# Nanobody design against a Persicobacter viral A-type inclusion protein

Target, viral A-type inclusion protein from Persicobacter (possibly a single domain): MTRNLSIFTLLLFLFSCNSEEKKQKEELQSIYNEVIDIHDEAMPRMGTIVRYQSEIQKLLKDSTSSEEQHAQFRQVNVALLKSEKAMMEWMHHLNTQYDTLDYQEARQYLLEEKNNISAINKMMAEAQEEAKNIIP

Starting nanobody, numbered sequentially rather than by an antibody scheme: QVQLVESGGGLVQPGGSLRLSCVDSRSISNYPLSNWYRQAPGKERELVAALSGVGFEVYADSVKGRFTISRDNAKNTVYLQMRDLKPEDTAVYYCNLITRDGLSRPPWGQGTQVTVSS

Computed backbone of the complex, before any changes:
Amino acid sequence: MTRNLSIFTLLLFLFSCNSEEKKQKEELQSIYNEVIDIHDEAMPRMGTIVRYQSEIQKLLKDSTSSEEQHAQFRQVNVALLKSEKAMMEWMHHLNTQYDTLDYQEARQYLLEEKNNISAINKMMAEAQEEAKNIIP
Amino acid sequence: QVQLVESGGGLVQPGGSLRLSCVDSRSISNYPLSNWYRQAPGKERELVAALSGVGFEVYADSVKGRFTISRDNAKNTVYLQMRDLKPEDTAVYYCNLITRDGLSRPPWGQGTQVTVSS
């Protein structure tokens, strides 16, 4: 009984370790997919943001707008530039080899990047909306 | 083993042009992000250009107006067309193709050396 119980206990431990490793890999893949989904949602905004920057630059060169409108154009253009730069920097620092990290490090990294790309997507959406509201 | 193969580098004078190619031996039809990086001696790898799966191109400030990224899906190849090359563009260039199965990514390829010298 005791000898057989020790063998079964060891076998159950080995199954638990294998099952936990599989759950960990599936969790990391799920978080990674969320990060990529948010990036894919945000990337079309890059085209719109660049276009709005161009439109605002034209408006700033046109002297028919009031100084108050010019100040508003400059403020919104700063927001557009900041959001574009944030996306560029995020892509620059993205670690595409996160699967070489141990589970806890990889999980922390992916969750941090999910939060980062979510904040960038929101920043881009807000800058885009501000520009839409001021461009005729 | 699946690998990314970069090619098209070489020695060129300032002002010259090169076209780099990146081939992924996996027949993957969708890349959310296709990237070119470069690494100069003693420096960290830096992003040079990115192409989104929906066709938006993004460039580092140092190469805007001089480099163009593109993709030929029929050939499973990503290109970097480099024009008006400068000594500071000297580096080993690497491609990186982001996929949805990212947990099993190939290692970096050998890269392709670009040397710009007068």
């Amino acid at each position: 009984m005791t000898r057989n119980l020790s063998i079964f206990t060891l076998l159950l431990f080995l199954f638990s370790c294998n099952s936990e490793e599989k759950k960990q890999k599936e969790e990391l893949q799920s978080i990674y997919n969320e990060v990529i989904d948010i990036h894919d949602e945000a990337m079309p905004r890059m085209g719109t943001i660049v276009r709005y920057q161009s439109e605002i630059q034209k408006l700033l060169k046109d002297s028919t707008s009031s100084e108050e409108q010019h100040a508003q154009f400059r403020q919104v253009n700063v927001a557009l530039l900041k959001s574009e730069k944030a996306m560029m920097e995020w892509m620059h620092h993205l670690n595409t080899q996160y699967d070489t990290l141990d589970y806890q490090e990889a999980r922390q990294y992916l969750l941090e990047e999910k939060n980062n790309i979510s904040a960038i997507n929101k920043m881009m959406a807000e800058a885009q909306e501000e520009a839409k509201n001021i461009i005729p | 083993q699946v690998q990314l193969v970069e090619s098209g580098g070489g020695l060129v004078q300032p002002g010259g042009s090169l076209r780099l190619s990146c081939v992924d031996s996996r027949s993957i039809s969708n890349y959310p992000l296709s990237n070119w990086y470069r690494q100069a001696p003693g420096k960290e790898r830096e992003l040079v250009a990115a192409l989104s799966g929906v066709g938006f191109e993004v460039y580092a400030d140092s190469v805007k107006g001089r480099f163009t990224i593109s993709r030929d899906n029929a050939k499973n190849t990503v290109y970097l067309q480099m024009r008006d090359l400068k000594p500071e563009d000297t580096a080993v260039y690497y491609c990186n193709l982001i996929t949805r199965d990212g947990l099993s990514r190939p290692p970096w390829g050998q890269g392709t050396q670009v040397t710009v010298s007068s």

All structures and effects described here are computed, not measured, and real binding may differ.

## 1. R100N

Binder R100, in CDR3, forms salt bridges with target D37 and D40, rests against I36 and makes a backbone hydrogen bond to Q29. The R100N variant is predicted to underperform the running best, which is the starting design. It cannot be placed reliably on the target. Asparagine is short and neutral, so it probably cannot replace arginine's reach to the acidic pair.

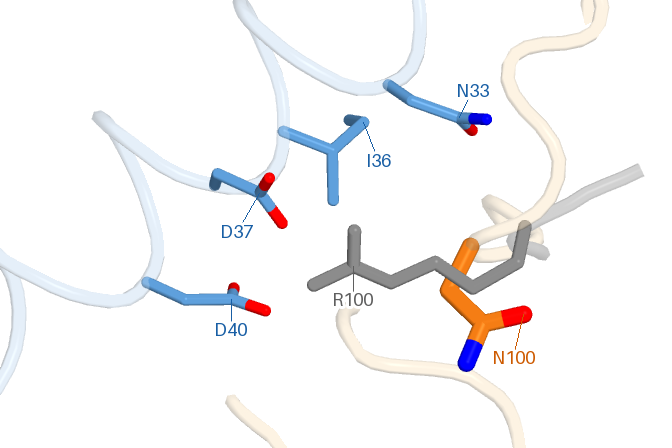
R100N overlaid on the earlier pose near target I36, D37 and D40, with the old side chain gray, the new one orange and target residues blue. The close-ups each come from a single predicted structure, whose polar contacts are dashed; a bond that most other predictions lack is treated as absent in the text.

## 2. R100Y

Tyrosine replaces the same binder arginine, beside target I36, D37 and D40. With R100Y, binding is likely to be poorer. Again, no dependable binding mode emerges. Tyrosine has bulk but no positive charge, which suggests that size alone does not satisfy this site.

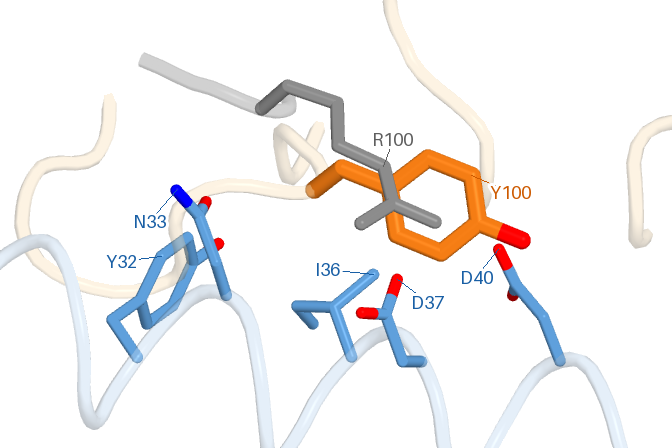
R100Y overlaid on the earlier pose near target I36, D37 and D40.

## 3. N96P

Binder N96, at the base of CDR3, has no consistent contact with the target. N96P is predicted to weaken binding. The variant's position is uncertain, and the contacts do not explain why. Proline lacks a backbone NH and may distort the strand leading into the loop.

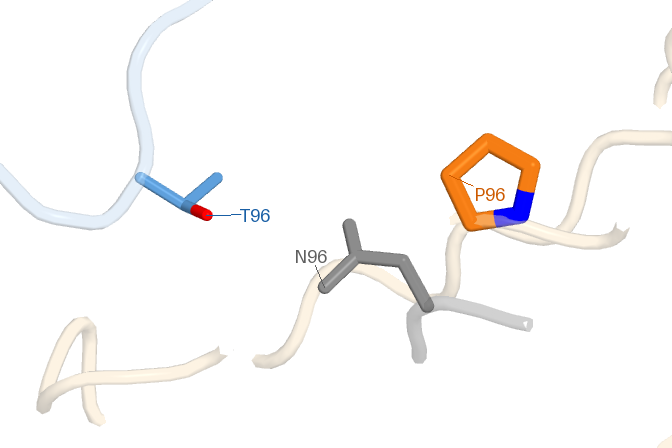
N96P near target T96.

## 4. G102M

Binder G102, in CDR3, only grazes target Q29, Y32, Y98 and D99. On changing it to methionine, the predicted hold on the target becomes much tighter. M102 lies against target L28, Y32 and Y98 and makes a backbone hydrogen bond to Q29, while binder I98 and R105 lose touch with target T96. The long, nonpolar side chain probably covers a hydrophobic patch that glycine leaves open. G102M becomes the running best.

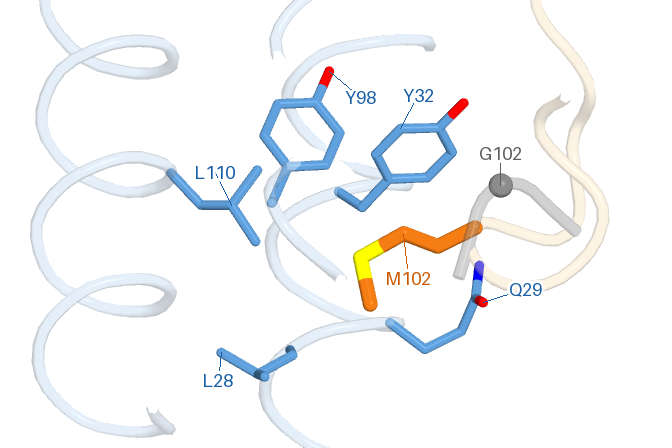
G102M among target L28, Q29, Y32, Y98 and L110.

## 5. M102D

Binder M102 contacts target L28, Q29, Y32 and Y98. The M102D variant is predicted to fall far short of the running best. No reliable pose is found. In this background the interface may depend on methionine's nonpolar packing, which a short, charged aspartate cannot supply.

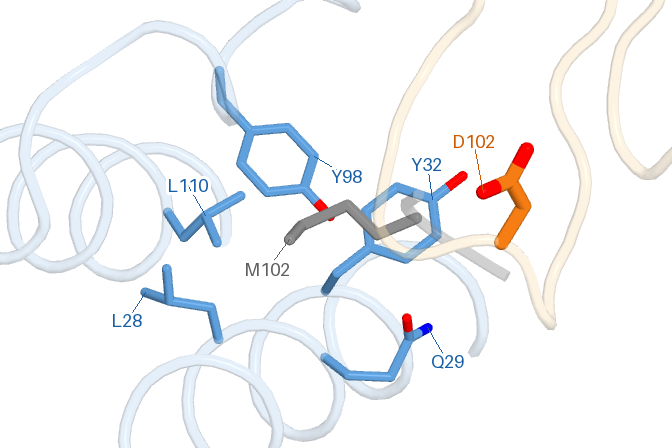
M102D near target L28, Y32 and Y98.

## 6. R100P

In the G102M design, binder R100 still touches target Q29 and I36 and pairs with D37 and D40. If it becomes proline, binding is likely to be much poorer. The resulting complex is poorly defined. Proline removes the positive charge and may also bend CDR3 out of shape.

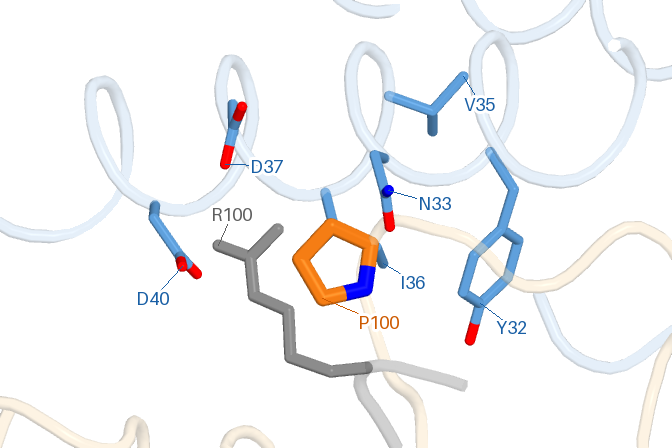
R100P overlaid on the earlier pose near target I36, D37 and D40.

## 7. R100Y

The mutation from variant 2 is now made alongside M102, with binder R100 keeping its original contacts. R100Y is expected to weaken binding greatly. Its placement is again unreliable, so the packing at position 102 apparently cannot make up for the arginine and its salt bridges.

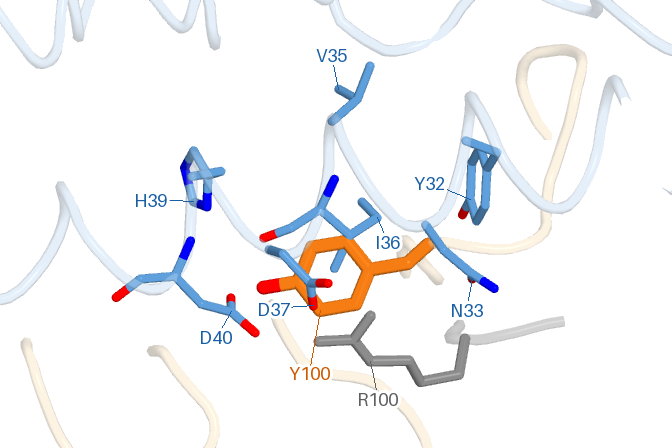
R100Y overlaid on the earlier pose near target I36, D37, H39 and D40.

## 8. T99K

Binder T99, in CDR3, makes a backbone hydrogen bond to target Y32. With lysine here, the modelled hold is neither tighter nor looser. K99 keeps the bond and adds nothing, as might be expected when the contact runs through the main chain. T99 stays.

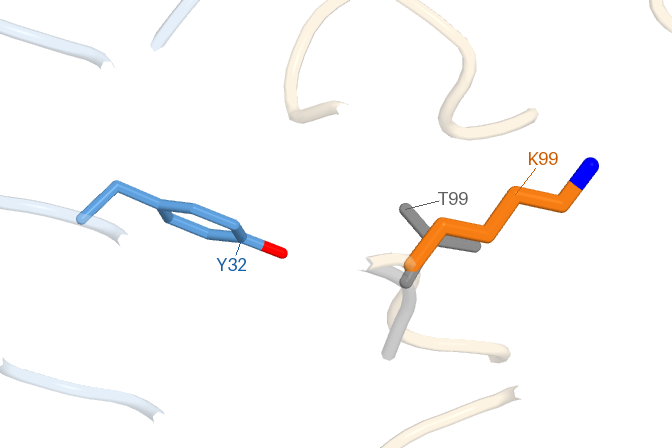
T99K beside target Y32.

## 9. P32T

Binder P32, in CDR1, rests on target I36. The P32T variant's predicted binding parallels the running best. Threonine touches the same isoleucine, suggesting that another small residue can do proline's job. The mutation is not kept.

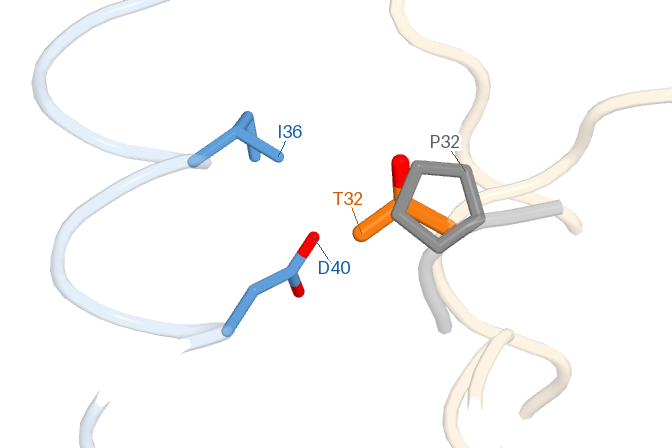
P32T near target I36 and D40.

## 10. P106M

Binder P106, late in CDR3, has no lasting contact with the target. If P106M is made, binding is likely to be comparable. Methionine finds no partner either, so its nonpolar surface probably has nothing to cover. P106 stays.

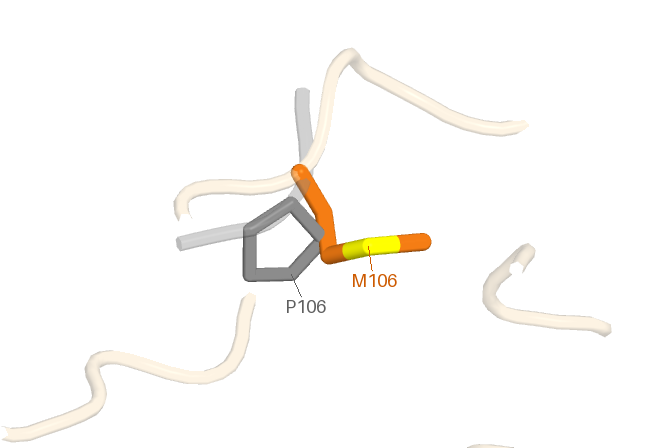
P106M, with no target residue close enough to draw.

## 11. S52L

Binder S52, in CDR2, sits against target M43. S52L is predicted to weaken binding sharply. The variant has no well-defined pose. Leucine suits a methionine neighbor chemically, so the likely problem is too little room for its branched side chain.

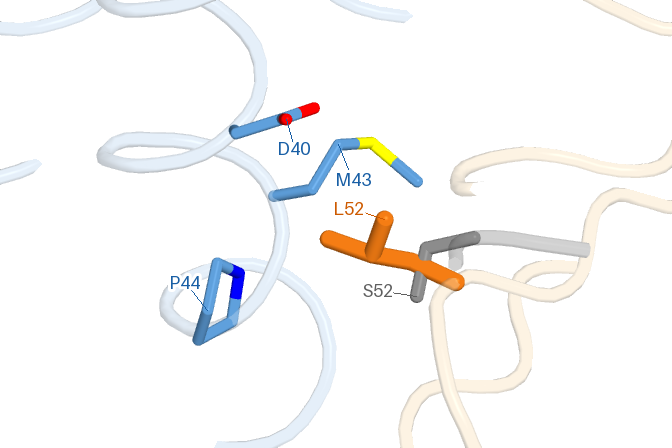
S52L near target D40, M43 and P44.

## 12. M102S

Serine replaces binder M102, which lies on target L28, Y32 and Y98 and bonds to Q29. The computed hold on the target is looser. S102 merely brushes target Q29, and the lost nonpolar packing is the probable cause.

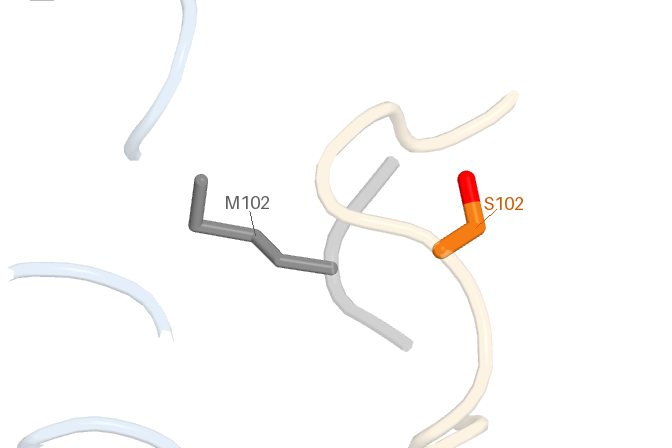
M102S, with the old binder overlaid on the new pose and no target residue close enough to draw.

## 13. P32F

Binder P32 contacts only target I36. The P32F variant is predicted to outperform the running best. F32 keeps that contact and extends to target H39, W90 and L94. The aromatic ring probably fills a largely hydrophobic hollow beyond the reach of proline or threonine.

Elsewhere, binder V54 meets target D40 and binder M102 packs against target Q29, although binder D61 comes close to the similarly charged target E84. G102M+P32F becomes the running best.

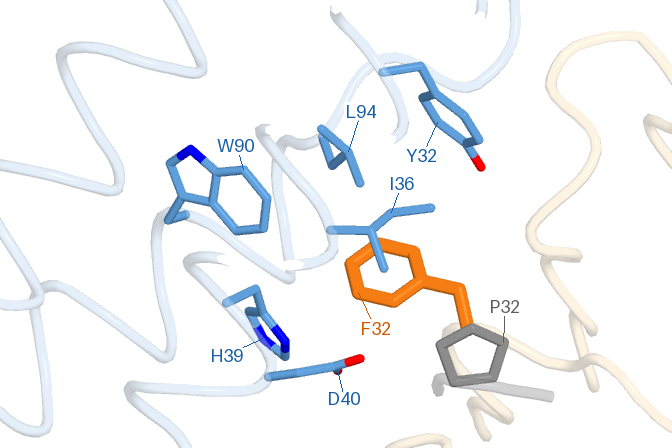
P32F among target I36, H39, W90 and L94.

## 14. R105G

Binder R105, in CDR3, now lies against target D99 and forms a salt bridge with it. With R105G, binding is likely to be comparable. Glycine hardly reaches target D99, so this charge pair seems to contribute little, perhaps because it is exposed to water. R105 is retained.

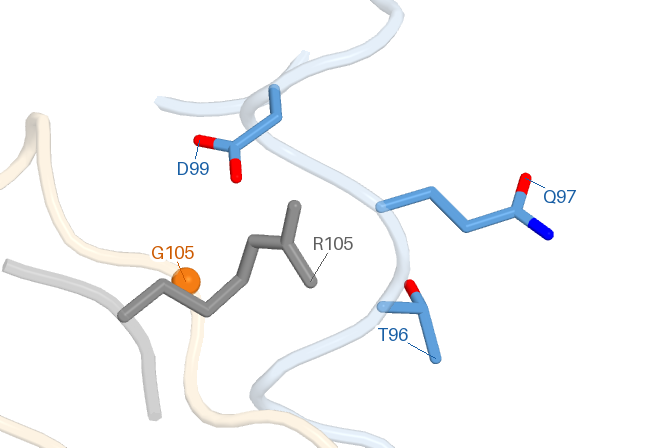
R105G near target T96, Q97 and D99.

## 15. V58A

Binder V58, in CDR2, touches target M43, M46, M88 and M91. V58A is predicted to strengthen binding. Alanine keeps only the M46 contact, but other residues adjust. Binder A50 meets target M91, binder L103 reaches target K25, and the backbone hydrogen bond to target H92 passes from binder L47 to R45.

The local contacts do not explain the gain, though a smaller side chain may let the nanobody settle better against the methionine cluster. G102M+P32F+V58A becomes the running best.

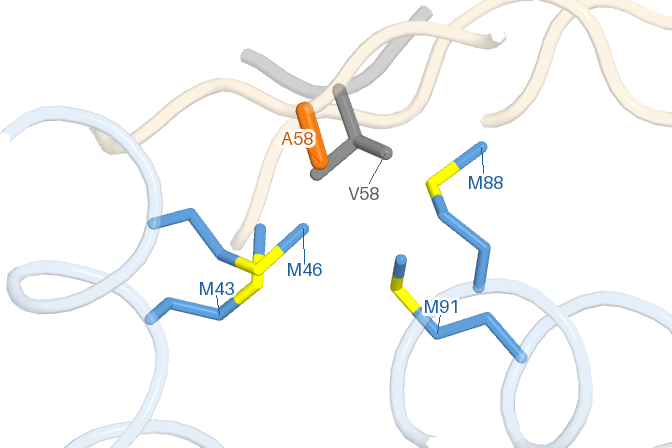
V58A beside target M43, M46, M88 and M91.

## 16. M102D

The mutation from variant 5 is now made with F32 and A58 present. Binder M102 covers target L28, Y32, Y98 and L110 and bonds through its backbone to Q29. On changing it to aspartate, the predicted hold is neither tighter nor looser.

D102 only skims target Y32. However, binder L103 leaves target K25 for Y32 and Y98, and binder F32 also reaches target Y32. These neighbors may take over part of methionine's role, which could explain why a mutation so costly earlier is tolerated here. M102 is retained.

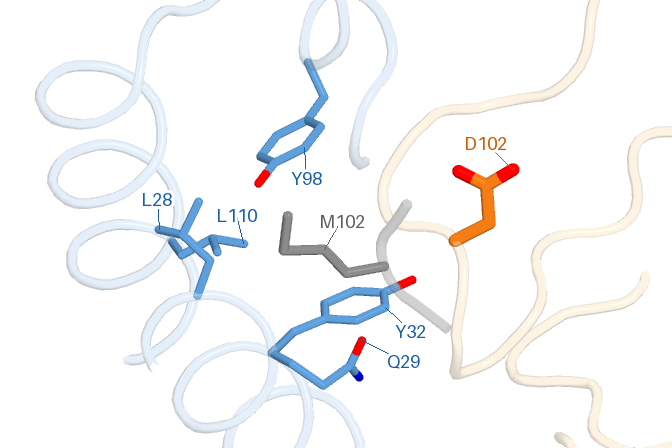
M102D near target L28, Y32, Y98 and L110.

## The best design

The best design overall is G102M+P32F+V58A. It is predicted to bind far better than the starting nanobody, and its interface is modelled with confidence.

Final sequence: QVQLVESGGGLVQPGGSLRLSCVDSRSISNYFLSNWYRQAPGKERELVAALSGVGFEAYADSVKGRFTISRDNAKNTVYLQMRDLKPEDTAVYYCNLITRDMLSRPPWGQGTQVTVSS

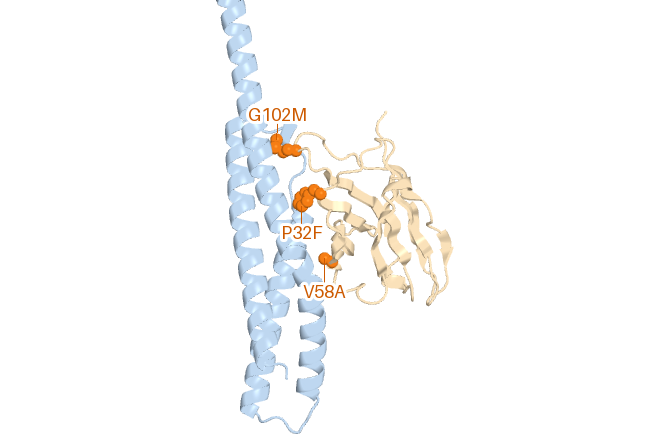
The final complex, with the target pale blue, the binder pale orange and side chains that differ from the start as orange spheres.

## What this target wants from a binder

The predictions favor nonpolar side chains sized to their sites, together with a well-placed positive charge. Arginine is preferred at binder position 100, where it pairs with target D40 in the final design. Phenylalanine at binder 32 suits the hollow formed by target I36, H39, W90 and L94. Methionine at binder 102 suits target L28, Y32, Y98 and L110, although it appears less critical once F32 and A58 are present.

Against the target's methionines, the predictions favor small binder residues: serine at 52 and alanine at 58. Binder L33, L47, A50 and F56 also pack in this region, and the framework reaches target E84, K85 and H92, but none of these contacts is tested directly. Binder positions 99, 105 and 106 tolerate the mutations tried, without gain.

The changes to avoid, according to the predictions, are neutral replacements for binder R100, bulk at 52, proline at 96, and short polar residues at 102 unless the rest of the interface can compensate.